# Mutating a minibinder against ribosome maturation factor RimM

The site on Chlorobium luteolum RimM posed a problem of mixed chemistry. Its strands, loops and a helical stretch carried greasy side chains interspersed with acidic and basic ones, so a partner had to cover nonpolar surface while accommodating nearby charge. The starting design, a 75-residue minibinder, met it with four strands and a loop.

Target sequence: MELWLTGIVLKPRGLKGEVKVKPVTDYPEKFLSRKSYWVGGSPGDAVPLAVKHASLAGGFAWLFLEGVDSREKAEALAGRQLFIEASEAEPRKDDRAWLHELEGMKVLGAGRKEVGVLKEVLSMPAHEVYEIISGGRSVLVPAIEEFVEEISLEGRYIHVPRFDEFL

Starting binder sequence: MKESLAASGEVRSPNGKVAIFAIIYAEDEDGNLEFYVYQKVTDNGEKSNYYARDIAATEEEMLELAREFIEEALQ

Folding the sequences together gives this model.
Amino acid sequence: MELWLTGIVLKPRGLKGEVKVKPVTDYPEKFLSRKSYWVGGSPGDAVPLAVKHASLAGGFAWLFLEGVDSREKAEALAGRQLFIEASEAEPRKDDRAWLHELEGMKVLGAGRKEVGVLKEVLSMPAHEVYEIISGGRSVLVPAIEEFVEEISLEGRYIHVPRFDEFL
Amino acid sequence: MKESLAASGEVRSPNGKVAIFAIIYAEDEDGNLEFYVYQKVTDNGEKSNYYARDIAATEEEMLELAREFIEEALQ
């Protein structure tokens, strides 16, 4: 089995085990759709962990991993690497279905008020850009930590606290 | 580095192309503005994404340069 590096675990966020991950892949959007990663210091000592939740913001992936349910456990993962099987490294036609899953998600603005709906995710060299329809207008919001606070596939929302600045 | 929004909007070209755009910037260590222009251009139902990065000394210069990038994409 050949494993390929796809990310590096950084510092935790919060108290419930969420980890920040630096993508080392040309396809960082795949962090939103993968079900598991091999996690370790090298391919030889990596163990599989299922993904409970994933979000993408600010050029980083934010993951909740199975068994990693406290800040202490997340801190123990800092510096570890995420691997995938080499057969999963190439883009597939099926992977574009995850981009379509983002389409239609609610966009929440200041105070978590519904302000629009995500129409499309645009791929660009530095990071993703969200096209959001609000009141019949199309608005582009770069998917970076400064503007996009949270993406929740489970909750079906994208939180953009500063959305009104883009109108 | 903290990004700020400089401008967001839509430009319609006489040739029928429409760009929606956002201009984001951050101040670097020398006080210059590093900025990014994101665009989606629609032309007869076809869409193209444009990305530009540049550096300007002032907001006025940044907006002039960003306008040039947007106009180039609309040609």

All structures and binding outcomes here were computed, and none was measured. Each design was made from the template, the best design up to that point, and compared with it. Mutations always refer to the binder.

## S8→A

S8→A gave a poorer predicted binder. On the binder's first strand, serine had packed against target F166 and hydrogen-bonded to its backbone. Alanine kept the packing but had no hydroxyl, so the lost bond was the likely cost. The template stayed as it was.

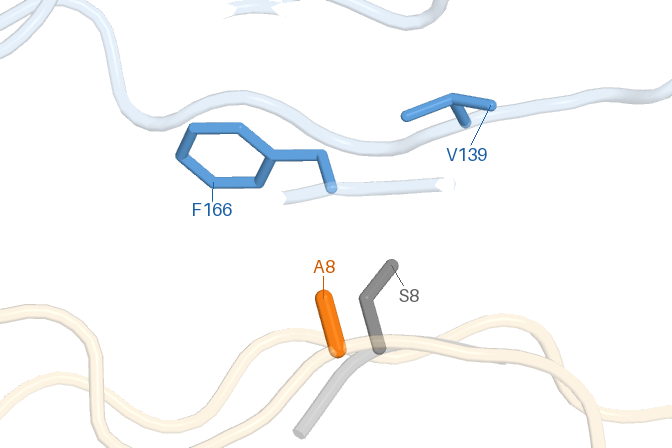
S8→A beside target V139 and F166, with the old side chain in gray, the new one in orange and target residues in blue. Each close-up shows one of several predicted models, with close polar atoms joined by dashes; only those that persist from model to model count as bonds in the text.

## Y51→F

Y51→F left predicted binding about the same, and was not kept. On the fourth strand, tyrosine had rested on target loop residues P125 and A126. Phenylalanine covered these and also reached target L32, suggesting that the hydroxyl had contributed little.

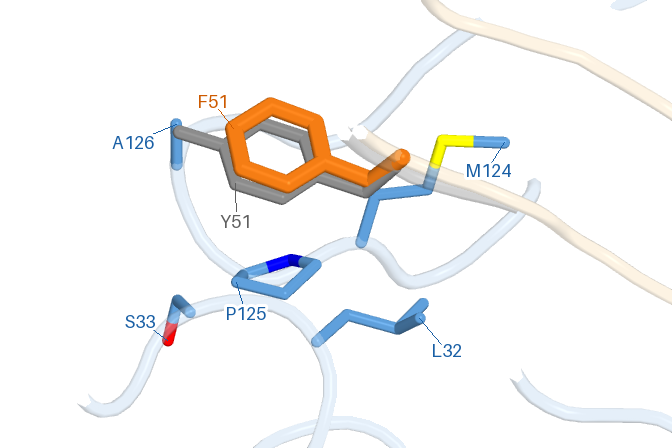
Y51→F with target L32, P125 and A126.

## Y38→W

The Y38→W design was a poorer predicted binder and was discarded. This third-strand tyrosine had lain against target M124, V129 and P142 and hydrogen-bonded to target H127. Tryptophan retained the nonpolar contacts but only packed against H127, and the binder shifted. The larger ring may have fitted the space less well.

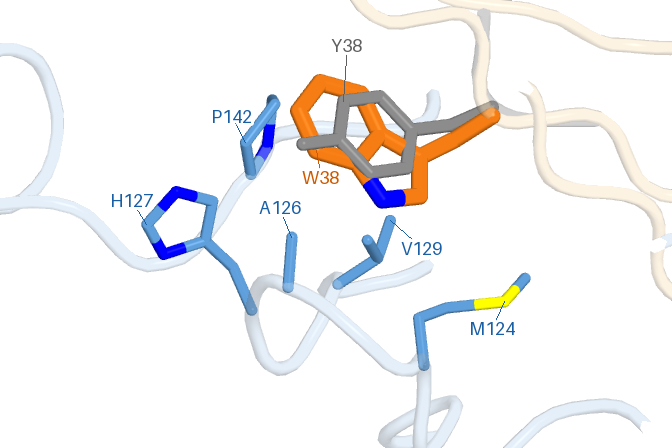
Y38→W among target M124, H127, V129 and P142.

## Y51→L

With Y51→L, the design was neither a better nor a poorer predicted binder, so the template stood. Leucine held target P125 but gave up A126. Elsewhere, binder E3 gained packing on target F147 and a backbone hydrogen bond to R162, while binder I24 reached target F166. Position 51 apparently did not require an aromatic ring.

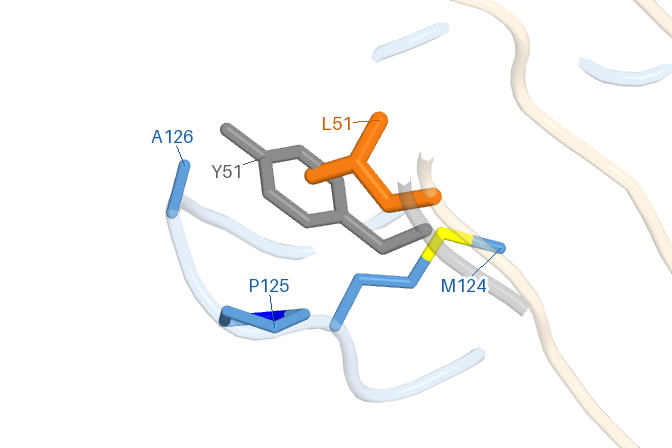
Y51→L near target M124, P125 and A126.

## K40→R

K40→R produced a better predicted binder, which became the template. The third-strand lysine had formed salt bridges with target E120 and E131 and packed on L122 and E131, but lay close to the like charge of target K119. In a shifted pose, arginine kept the salt bridges and the L122 contact without that close approach. Its broad guanidinium group plausibly served the acidic pair with less repulsion.

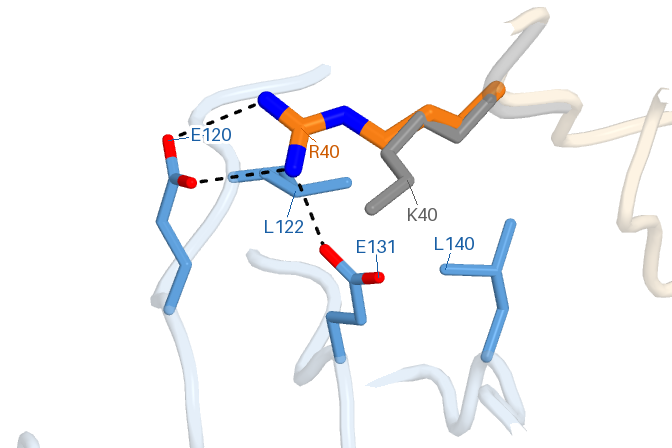
K40→R with target E120, L122 and E131.

## A52→L

A52→L made a far poorer predicted binder and was rejected. Alanine, on the fourth strand, had only grazed target H53. With leucine, the complex could not be modelled with confidence. The extra bulk may have disturbed the fold or the docking, but no reliable contacts were available to tell.

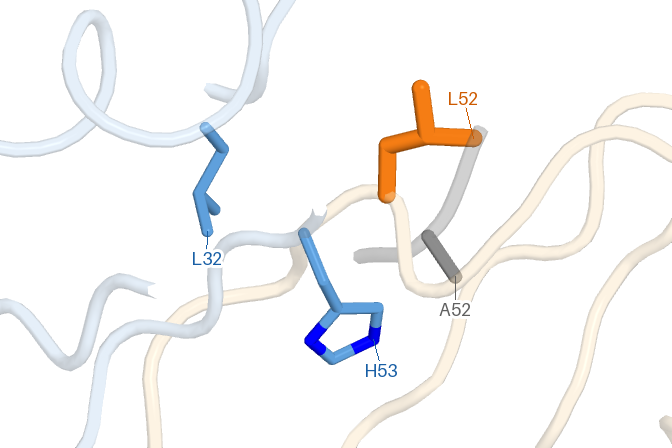
A52→L, laid onto the earlier pose, near target L32 and H53.

## L5→N + S8→A + A22→N

The combination L5→N + S8→A + A22→N was a poorer predicted binder and was set aside. First-strand L5 had packed against target F147, E165 and F166, whereas asparagine merely brushed R162. A8 again lacked the serine's hydrogen bond. On the second strand, N22 exchanged alanine's packing on target L140 for a bond to its backbone and contact with F166, and the pose moved. Withdrawing leucine from an aromatic patch was a plausible cost, though the mutations' effects could not be separated.

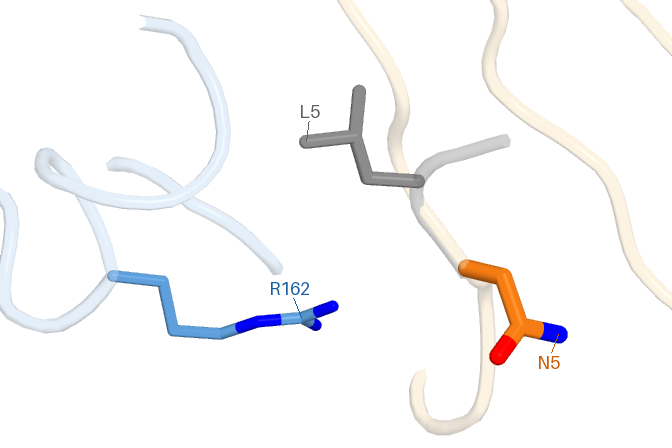
L5→N near target R162.

## E3→Y

E3→Y yielded a better predicted binder and was carried forward. In the binder's opening loop, glutamate had touched target I144 while sitting near the like charge of E146. Tyrosine packed on both and made a backbone hydrogen bond with E146. Binder Y36 and Y38 also gained contacts with the target loop around H127. Replacing a repelled charge with a neutral packing surface probably helped.

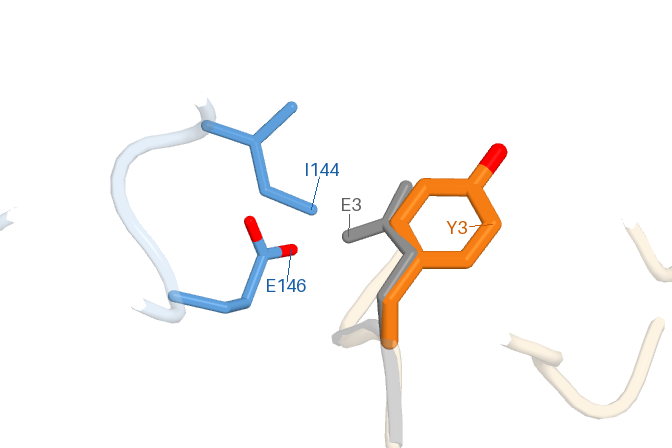
E3→Y beside target I144 and E146.

## Y36→H

A better predicted binder also came from Y36→H, which joined the template. On the third strand, tyrosine had packed against target A126 and H127, while the smaller histidine made only glancing contact with them. These contacts did not explain the gain.

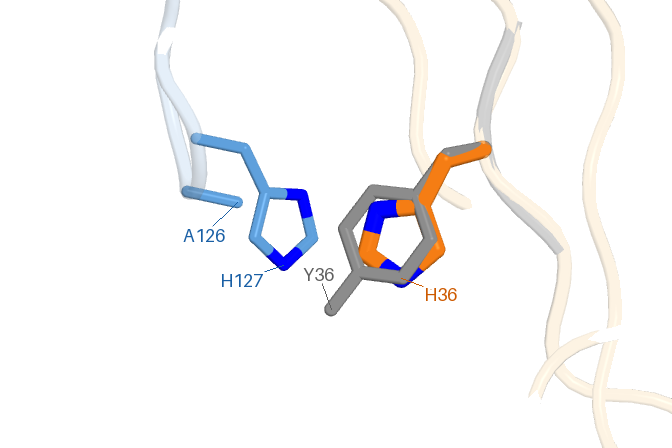
Y36→H next to target A126 and H127.

## L5→F + S8→M + I24→R

L5→F + S8→M + I24→R gave a far poorer predicted binder, and none of these mutations was kept. F5 retained target F147 and F166, trading E165 for P142. M8 spread across target V139, L140 and F166 but lacked the serine's hydrogen bond. Second-strand I24 had packed on target P142 and F147; arginine left F147, touched I144 and hydrogen-bonded to H127.

The pose shifted, separating binder Y3 from target I144 and binder A22 from target L140. Together, the larger side chains may have crowded a mostly nonpolar region that was also ill suited to a new charge.

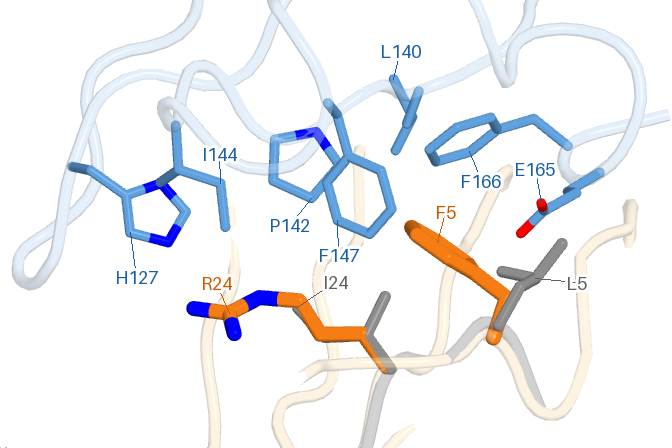
L5→F + I24→R with target H127, P142, I144, F147 and F166.

## L5→M

On its own, L5→M made a poorer predicted binder, leaving the template unchanged. Methionine still reached target E165 and F166 but lost F147, and new contacts elsewhere in the shifted pose did not compensate. Leucine's compact, branched shape seemed to suit this patch better than a flexible chain.

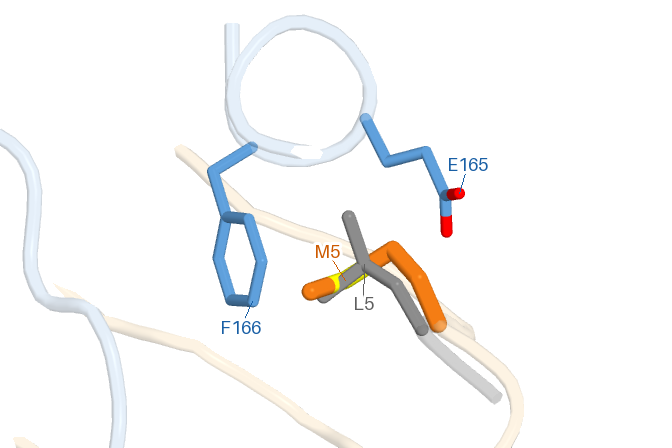
L5→M against target E165 and F166.

## I20→A

I20→A gave a comparable predicted binder and was not adopted at this step. The second-strand isoleucine had packed on target E131, S138 and L140. Alanine lost only E131, while binder Y3 gained target H127. The additional bulk of isoleucine appeared dispensable.

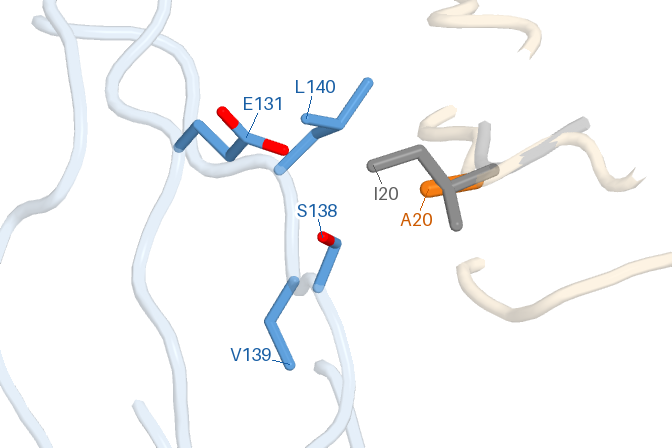
I20→A facing target E131, S138 and L140.

## R40→Y

With R40→Y, the design was a poorer predicted binder, and arginine stayed. Tyrosine packed on target L122, E131 and L140 and hydrogen-bonded to E131 and S138, but could not form the salt bridges to E120 and E131. The pose shifted, and binder K47 paired with target E120. Even so, neutral contacts at position 40 seemed an inadequate substitute for positive charge.

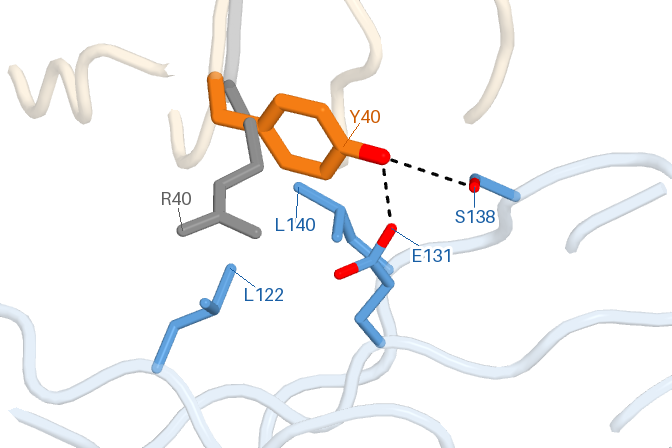
R40→Y with target L122, E131, S138 and L140.

## S8→A + I20→A + Y50→V

S8→A + I20→A + Y50→V was a better predicted binder, and all three mutations entered the template. A8 kept its packing on target F166 without the hydrogen bond, and A20 kept S138 and L140 without E131. On the fourth strand, V50 only skimmed target M124, as tyrosine had.

In the shifted pose, binder Y3 reached target H127, binder A22 met target P142, and binder Y38 hydrogen-bonded to the backbone of target P125. Smaller side chains may have let the sheet settle differently. On earlier templates S8→A alone had been unfavorable and I20→A neutral, but Y50→V was never tested alone, so no single mutation could be credited.

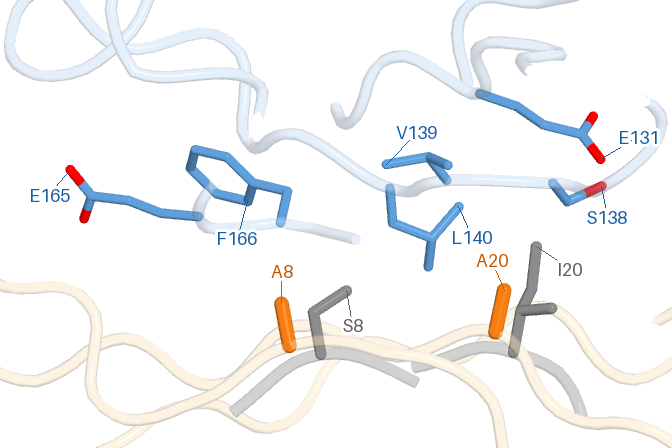
I20→A + S8→A near target E131, S138, L140 and F166.

## A20→T + H36→L + Y38→W

A far poorer predicted binder resulted from A20→T + H36→L + Y38→W, which was discarded. T20 added target V139 to alanine's contacts, and L36, like histidine, scarcely met the target loop. W38 kept the packing and the bond to the target P125 backbone but lost the hydrogen bonds to H127. Binder A22 and I24 both parted from target P142. The result agreed with tryptophan's earlier cost, although the other mutations may have contributed.

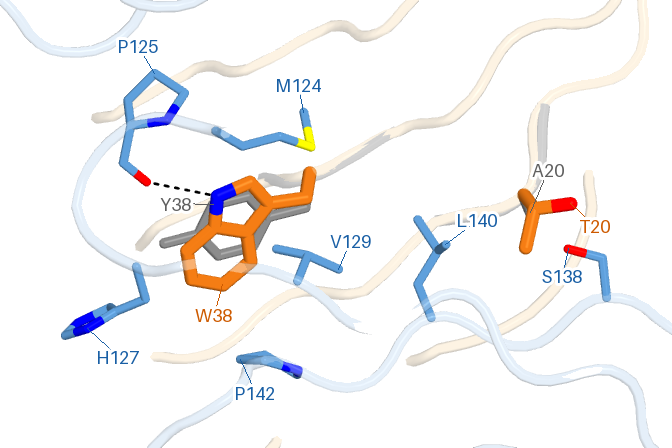
Y38→W + A20→T with target M124, H127, S138, L140 and P142.

## A26→T

A26→T made an essentially equivalent predicted binder and was not retained. Neither side chain at this second-strand position had a lasting contact with the target, which probably accounted for the indifference. Binder K47 moved away from the like charge of target K119, without evident benefit.

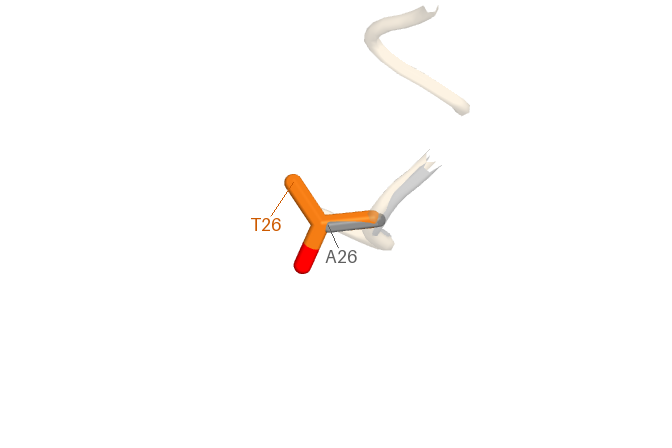
A26→T, with no target residue close enough to be drawn.

## M1→L + L5→K + A20→K

The M1→L + L5→K + A20→K design was a far poorer predicted binder, so the template held. At the start of the chain, L1 lost methionine's faint touch on target E146. K5 kept target E165 and F166 but lost F147, while K20 preserved alanine's packing and hydrogen-bonded to the target S138 backbone. Binder Y3 and Y38 lost their backbone bonds with target E146 and P125, respectively. Placing charges against nonpolar surface was a likely penalty, though no mutation was isolated.

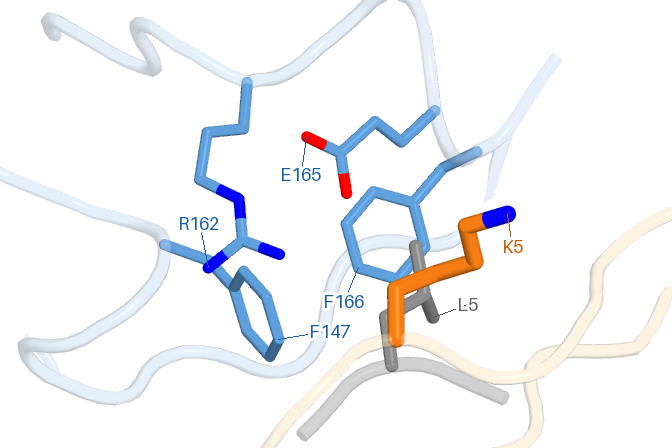
L5→K near target F147, R162, E165 and F166.

## Y38→F

Y38→F was about as good a predicted binder as the template, which kept its tyrosine. Phenylalanine packed on target M124, H127, V129 and P142 without any of the hydrogen bonds, while binder Y3 gained packing on target E146 and binder Y51 on target A126. Taken with the tryptophan results, this suggested that ring size and shape mattered more than the hydroxyl.

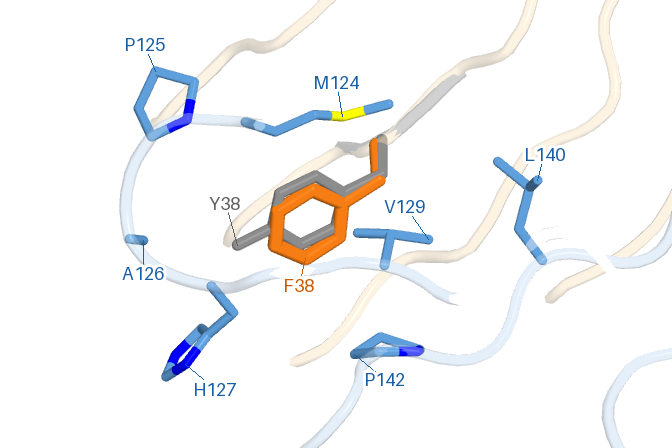
Y38→F among target M124, P125, H127, V129 and P142.

## The resulting design

The best design carried E3→Y + S8→A + I20→A + Y36→H + K40→R + Y50→V. It was a far better predicted binder than the starting design, and its interface was modelled with confidence.

Final binder sequence: MKYSLAAAGEVRSPNGKVAAFAIIYAEDEDGNLEFHVYQRVTDNGEKSNVYARDIAATEEEMLELAREFIEEALQ

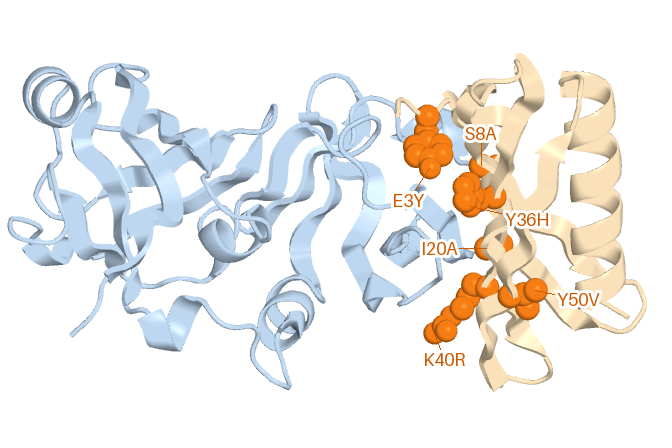
The final complex, with the target in pale blue, the binder in pale orange and side chains that differ from the start as orange spheres.

## What RimM asked of a binder

The predictions favored a nonpolar core with suitable charge at its edges. Binder L5 covered target F147 and F166, with A22 and I24 continuing the packing across target L140, P142 and F147. Binder position 38 suited tyrosine or phenylalanine against target M124, V129 and P142. Arginine was preferred at binder position 40, facing target E120 and E131, and tyrosine outperformed glutamate at position 3, beside target I144 and E146.

Binder position 51 accepted aromatic or aliphatic side chains, and histidine was favored over tyrosine at 36. Small residues at 8, 20 and 50 were favored as a set, although removing the S8 hydroxyl alone was costly.

The predictions argued against leucine at binder position 52, tryptophan at 38 and loss of the positive charge at 40. Every design that replaced L5 fared worse, as did the combinations that brought bulk or charge into the nonpolar core, even when they added hydrogen bonds.